Engineer: A phenylalanine on a loop marks this site on a Phage-Barnase-EndoU-ColicinE5/D-RelE like nuclease 2 domain-containing protein from the Parcubacteria group.

The target sequence is: MFDNNTHCPYYWIKERFVSPFGTIELTAEREKHIVLFHPEVRGQRKHVNATLAEPEVIRRSRFDPKVFILYRMISQGKYLAVVVKTNHRNFILTAYLTRNIQQS

The starting minibinder, 91 residues long, is: SEEREYERAADLVVEYARELVRRAPNNPELVYRALSKVANGADPRYLVILARKLLEVAANYALHIFEKAMRDAPDSEEAREVFRRIVDALQ

Predicted structure:
Amino acid sequence: MFDNNTHCPYYWIKERFVSPFGTIELTAEREKHIVLFHPEVRGQRKHVNATLAEPEVIRRSRFDPKVFILYRMISQGKYLAVVVKTNHRNFILTAYLTRNIQQS
Amino acid sequence: SEEREYERAADLVVEYARELVRRAPNNPELVYRALSKVANGADPRYLVILARKLLEVAANYALHIFEKAMRDAPDSEEAREVFRRIVDALQ
């Protein structure tokens, strides 16, 4: 939901990504909060792009059947995880670096 | 009961988070750091309850706490409902 200011740039779509689910959107608001909570993801746009376009592992969230976690290894033993909500609008919910893939 | 104790503890954290927001509305990092300390090593069942209550403050704070529970929280109706509500609020 907007903060009643449709001119605010952080609610607009900053980037769109190709994925097995179709186009996935990243809003300025989502990027701002992801970087705040997961500062290690800052500057990882190439890896986000690759993870969404060619994920090595896809897991369905245990808590929402329309949420998926896409993983791709970015260095030895370290994965980028990109969490996507799929529905009428596919968007990046959060992203982080991890050594662990959710077990199916 | 243990659940009632979690509820009371979570209420205190929520009150503190609201105070931080009120005192420093332009410094969300303060809330983020406080919640990260609470979440570190906490019981995942407590974290689900805390995330539910943090929805009253902001969905992003609730998500931050729920992310810490995602690995170890039991698959339960409460956990699924809390996550669904968080995701819906962030669409």

Analyst: All structures and outcomes here are computed, not measured. Binder helix 2 starts against target L36 and F37, while helices 4 and 5 span target H33, L93, T94 and that phenylalanine, F63.

Engineer: Each step edits the running best. True or false: Y61L, in helix 4, strengthens binding.

Analyst: False; predicted binding is essentially unchanged. The tyrosine rests on target F37, whereas the leucine, along with binder A58, meets target F2. One hydrophobic contact seems to substitute for another, and Y61 stays.

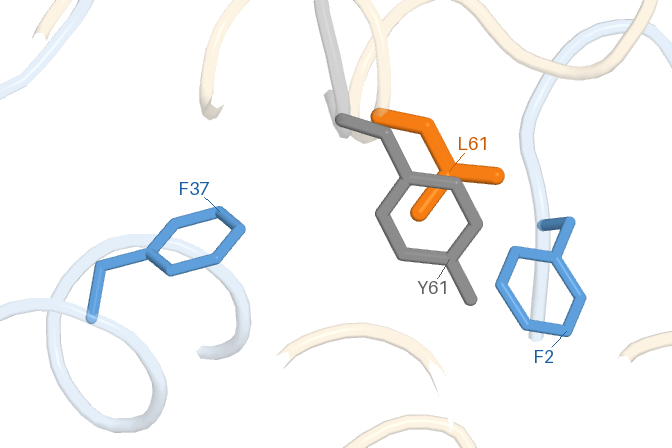
Y61L with target F2 and F37, showing the old side chain in gray, the new in orange and target residues in blue. Dashes in these pictures mark polar contacts in a single prediction; the description keeps to bonds found in a majority of the models.

Engineer: Is R84E, in helix 5, likely to make the binder stickier?

Analyst: No, likely less sticky. The arginine only grazes target D64, and the glutamate holds no contact. Placing a negative charge near that aspartate may cause repulsion.

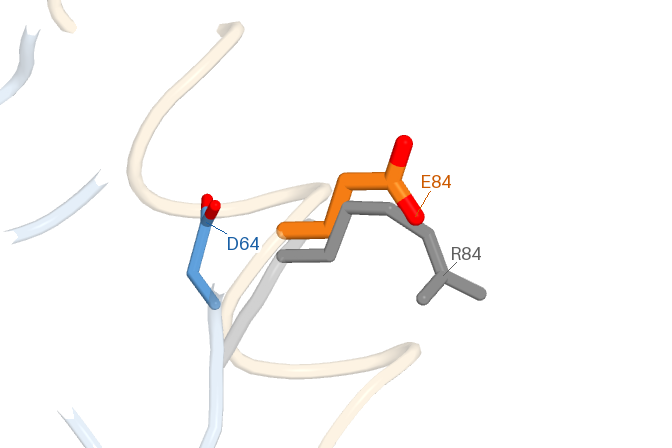
R84E beside target D64.

Engineer: How does E67K, in helix 4, compare with the running best?

Analyst: It falls far short in predicted affinity. The glutamate hydrogen-bonds to target H38 and T94; with lysine, the binder has no reliable placement. Lysine reverses the charge and cannot accept those bonds, a plausible cause.

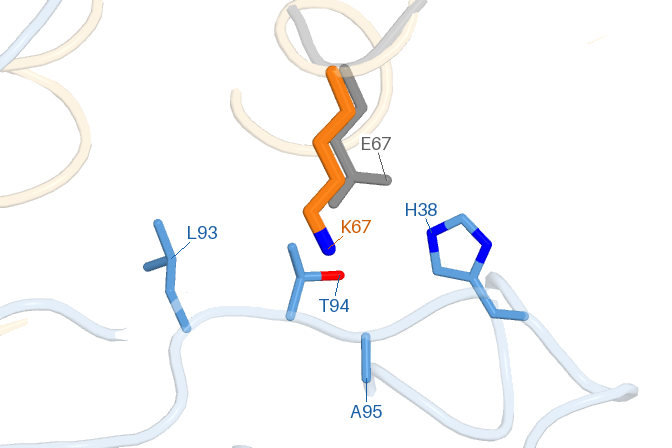
E67K laid onto the earlier pose, with target H38, L93 and T94.

Engineer: True or false: A73S, in the loop after helix 4, strengthens binding.

Analyst: False; predicted binding gets much weaker. The alanine's backbone hydrogen bond to target R62 disappears, and binder N60 loses its bonds to target R30 and H33. Gains elsewhere, including a salt bridge from binder D88 to target K85, suggest the binder shifts.

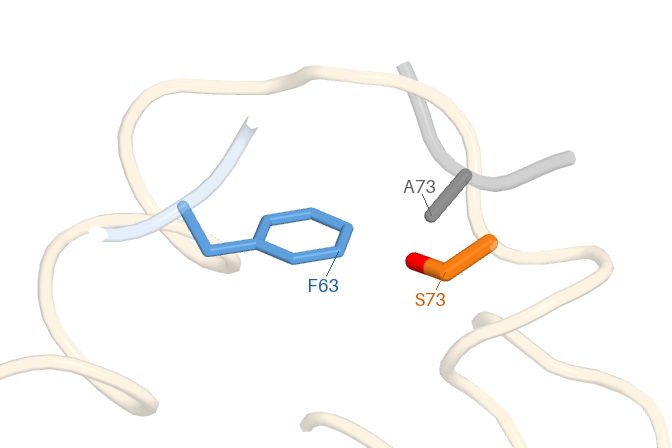
A73S near target F63.

Engineer: Is Q91L, at the binder's C-terminus, likely to make it stickier?

Analyst: No, likely less sticky. Either side chain lies against target F91, but binder L63 and F83 now lose target L93. That may outweigh binder M70's new contact with target F63.

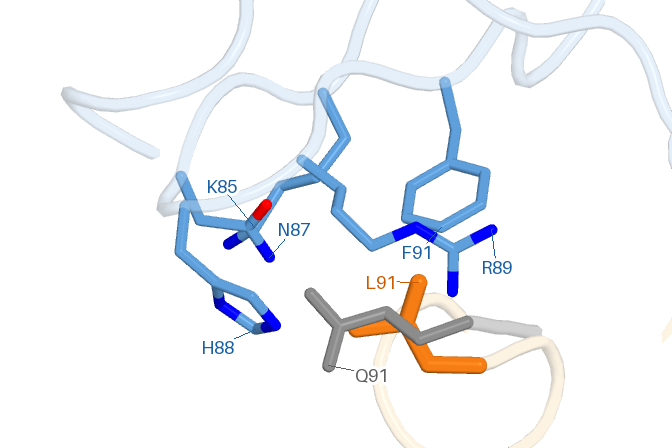
Q91L with target K85, H88 and F91.

Engineer: How does Q91F, at the same position, compare in affinity?

Analyst: It is predicted to fall far short. The glutamine's contact with target F91 gives way to an uncertain binding arrangement. Together with the leucine result, this suggests the terminus prefers a polar residue.

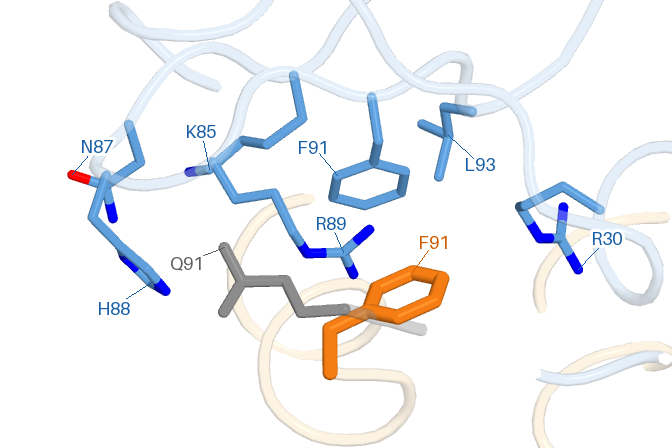
Q91F superimposed on the earlier pose, with target R30, F91 and L93.

Engineer: True or false: E67Y strengthens binding.

Analyst: False; modelled binding gets much weaker. The tyrosine leans on target H38 and Y96 but lacks glutamate's hydrogen bonds to target H38 and T94. Aromatic packing appears a poor substitute in this polar spot.

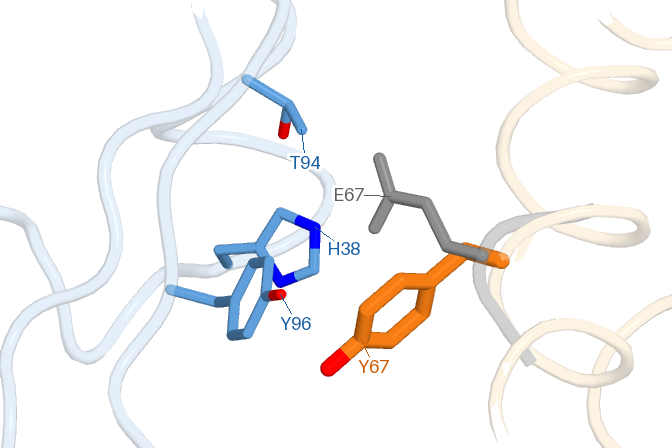
E67Y with target H38, T94 and Y96.

Engineer: Is H64M, in helix 4, likely to make the binder stickier?

Analyst: Yes, likely stickier, and it becomes the running best. Both residues touch target F37, but now binder E67 does too, and binder Y32 hydrogen-bonds to target H33. A flexible chain replacing the ring may let these neighbors settle.

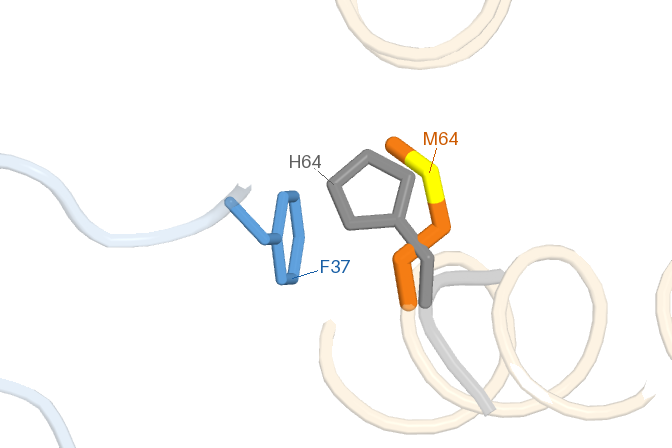
H64M against target F37.

Engineer: With M64 in place, how does F83H, in helix 5, compare?

Analyst: Its computed affinity falls far short. The phenylalanine reaches target F63, D64, V67 and L93, while histidine keeps only F63. A smaller, polar ring probably suits this largely hydrophobic patch poorly.

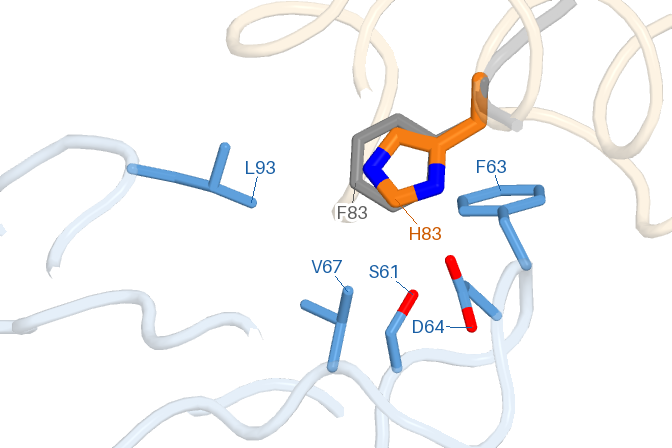
F83H among target F63, D64, V67 and L93.

Engineer: True or false: the loop edit A73Y strengthens binding.

Analyst: False; predicted binding gets weaker. The backbone bond to target R62 goes, and the tyrosine merely brushes target F63. Binder Y32 also trades its contacts with target H33 and L36 for a bond to the target F37 backbone, so the cost may extend beyond the loop.

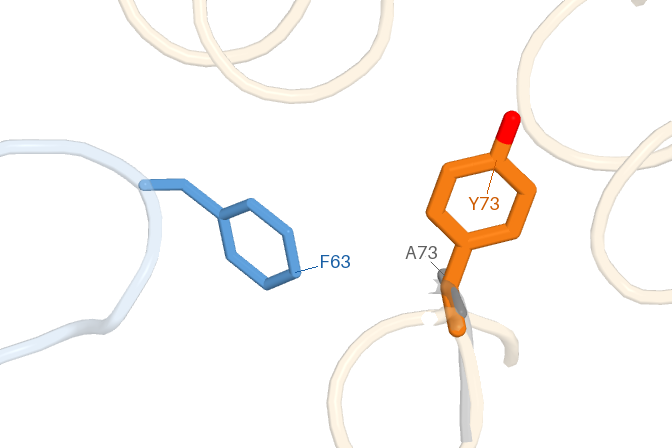
A73Y beside target F63.

Engineer: Is P28E, in helix 2, likely to make the binder stickier?

Analyst: Yes, likely stickier, and the edit is kept. The proline sits on target L36; the glutamate instead forms a salt bridge with target K32 and a hydrogen bond with target H33. Complementing the lysine's positive charge probably helps.

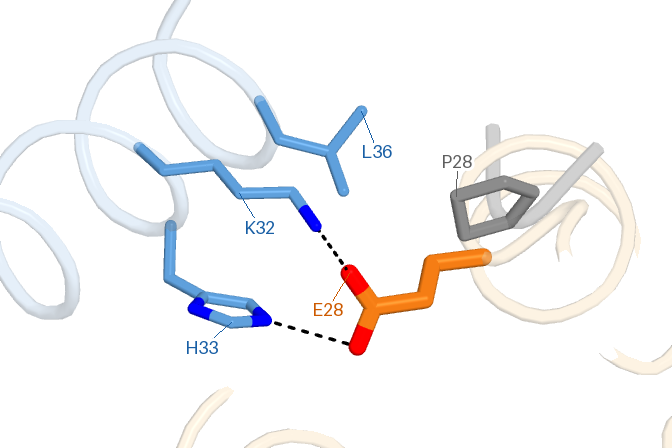
P28E with target K32, H33 and L36.

Engineer: How does A73Y compare now that the running best carries E28?

Analyst: It matches it closely in predicted affinity, so A73 stays. The tyrosine again loses the backbone bond and only skims target R62 and F63. The contacts don't explain why that is now tolerated.

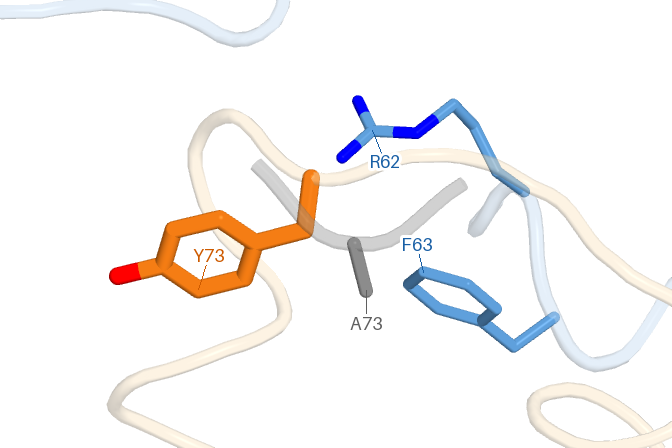
A73Y with target R62 and F63.

Engineer: True or false: L63F+E81R, in helices 4 and 5, strengthens binding.

Analyst: True, predicted binding improves, and both edits carry forward. Where the leucine touches target L93, the larger phenylalanine also reaches target H33 and T94. Binder E67 gains a bond to target H33 as binder E28 loses its own. Binder position 81 has no lasting contact before or after. Fuller packing is a plausible reason, but neither edit is tested alone.

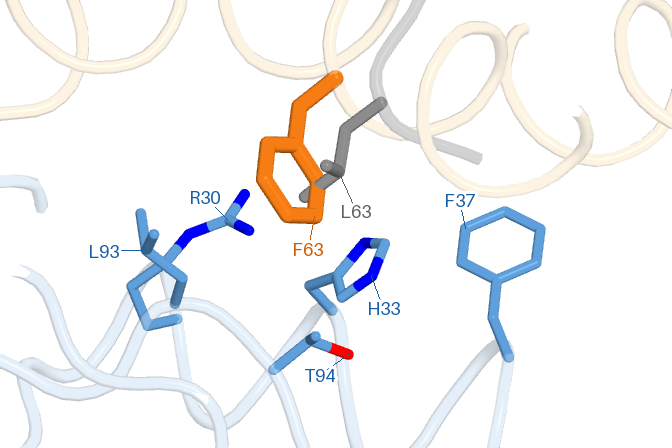
L63F with target H33, L93 and T94.

Engineer: Is E67R+R71F, in helix 4 and the following loop, likely to make the binder stickier?

Analyst: No, likely far less sticky, with no dependable placement on the target. Beforehand, binder E67 bonds to target H33, H38 and T94, and binder R71's backbone to target R62. The charge reversal echoes E67K, though the effects of these edits can't be separated.

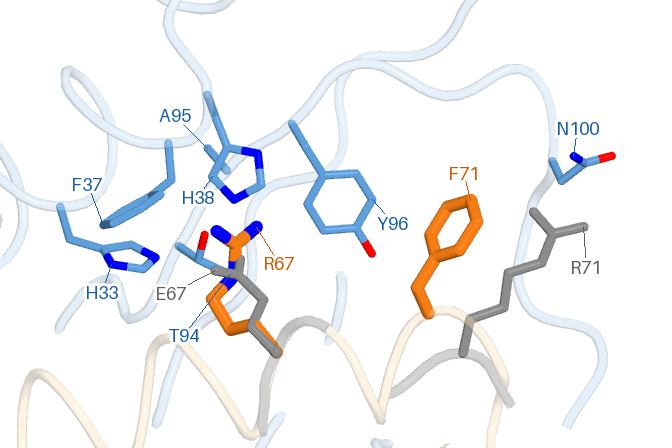
E67R+R71F laid onto the earlier pose, with target H33, H38, T94 and Y96.

Engineer: How does R33K, in helix 2, compare with the running best?

Analyst: It is a close match in expected affinity and isn't adopted. Neither side chain steadily engages the target, and the positive charge is preserved, so the interface presumably changes little.

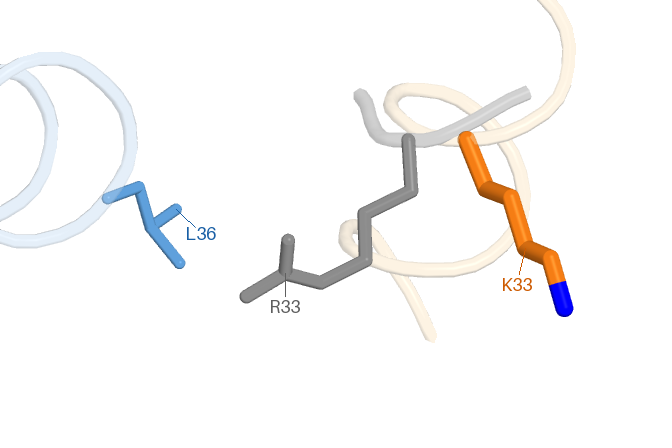
R33K near target L36.

Engineer: True or false: M64Q, in helix 4, strengthens binding.

Analyst: False; predicted binding is essentially unchanged, and M64 stays. Methionine touches target H33 and F37, and glutamine retains F37. Since a polar chain does about as well, flexible shape may matter more here than hydrophobicity.

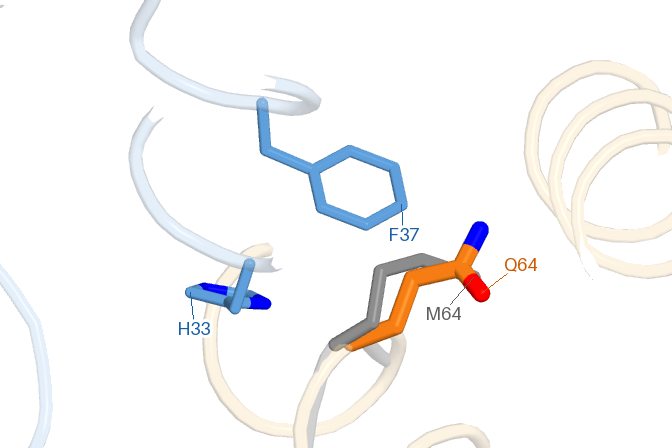
M64Q with target H33 and F37.

Engineer: Is D88P, late in helix 5, likely to make the binder stickier?

Analyst: No, likely unchanged, so D88 remains. Its faint contact with target K85 goes, while binder E28 bonds to target Y10 and binder R84 to the target F63 backbone. Proline usually disrupts helices but may cost little so near the terminus.

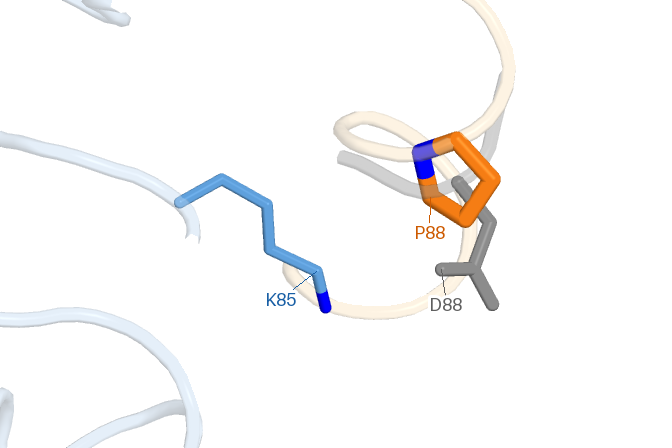
D88P beside target K85.

Engineer: Which design is best overall?

Analyst: The one carrying P28E+L63F+H64M+E81R, predicted to bind far better than the start, with a confidently modelled interface. Its sequence is: SEEREYERAADLVVEYARELVRRAPNNEELVYRALSKVANGADPRYLVILARKLLEVAANYAFMIFEKAMRDAPDSEEARRVFRRIVDALQ

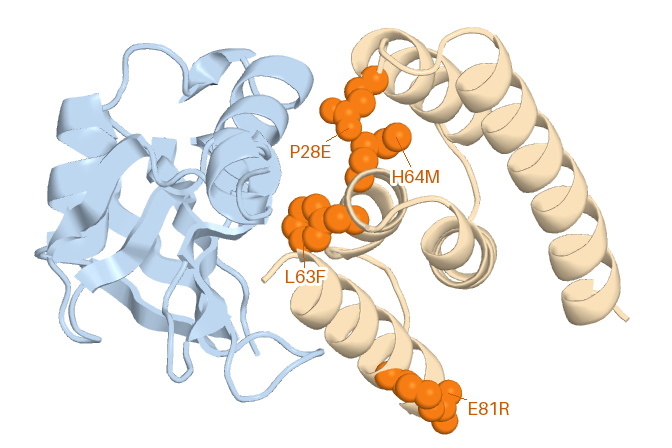
The final complex, with the target in pale blue, the binder in pale orange and the changed side chains as orange spheres.

Engineer: What does this target want from a binder?

Analyst: The predictions favor a glutamate at binder position 67, hydrogen-bonding to target H33, H38 and T94, and a phenylalanine at binder 83 against target F63, D64 and V67. Binder F66, M70, A79 and R80 also surround target F63, while binder Y32 covers target L36 and F37.

They also favor an acidic residue at binder 28 facing target K32, and a flexible chain, methionine or glutamine, at binder 64 over target F37. Phenylalanine at binder 63 looks useful, though it is only seen together with R81. Alanine is the safest choice at binder 73, in the loop whose backbone holds target R62.

On the binder, they argue against basic or aromatic replacements at 67, histidine at 83, a negative charge at 84 and large hydrophobic residues at 91. At 73 they disfavor serine, while the cost of tyrosine depends on the rest of the design.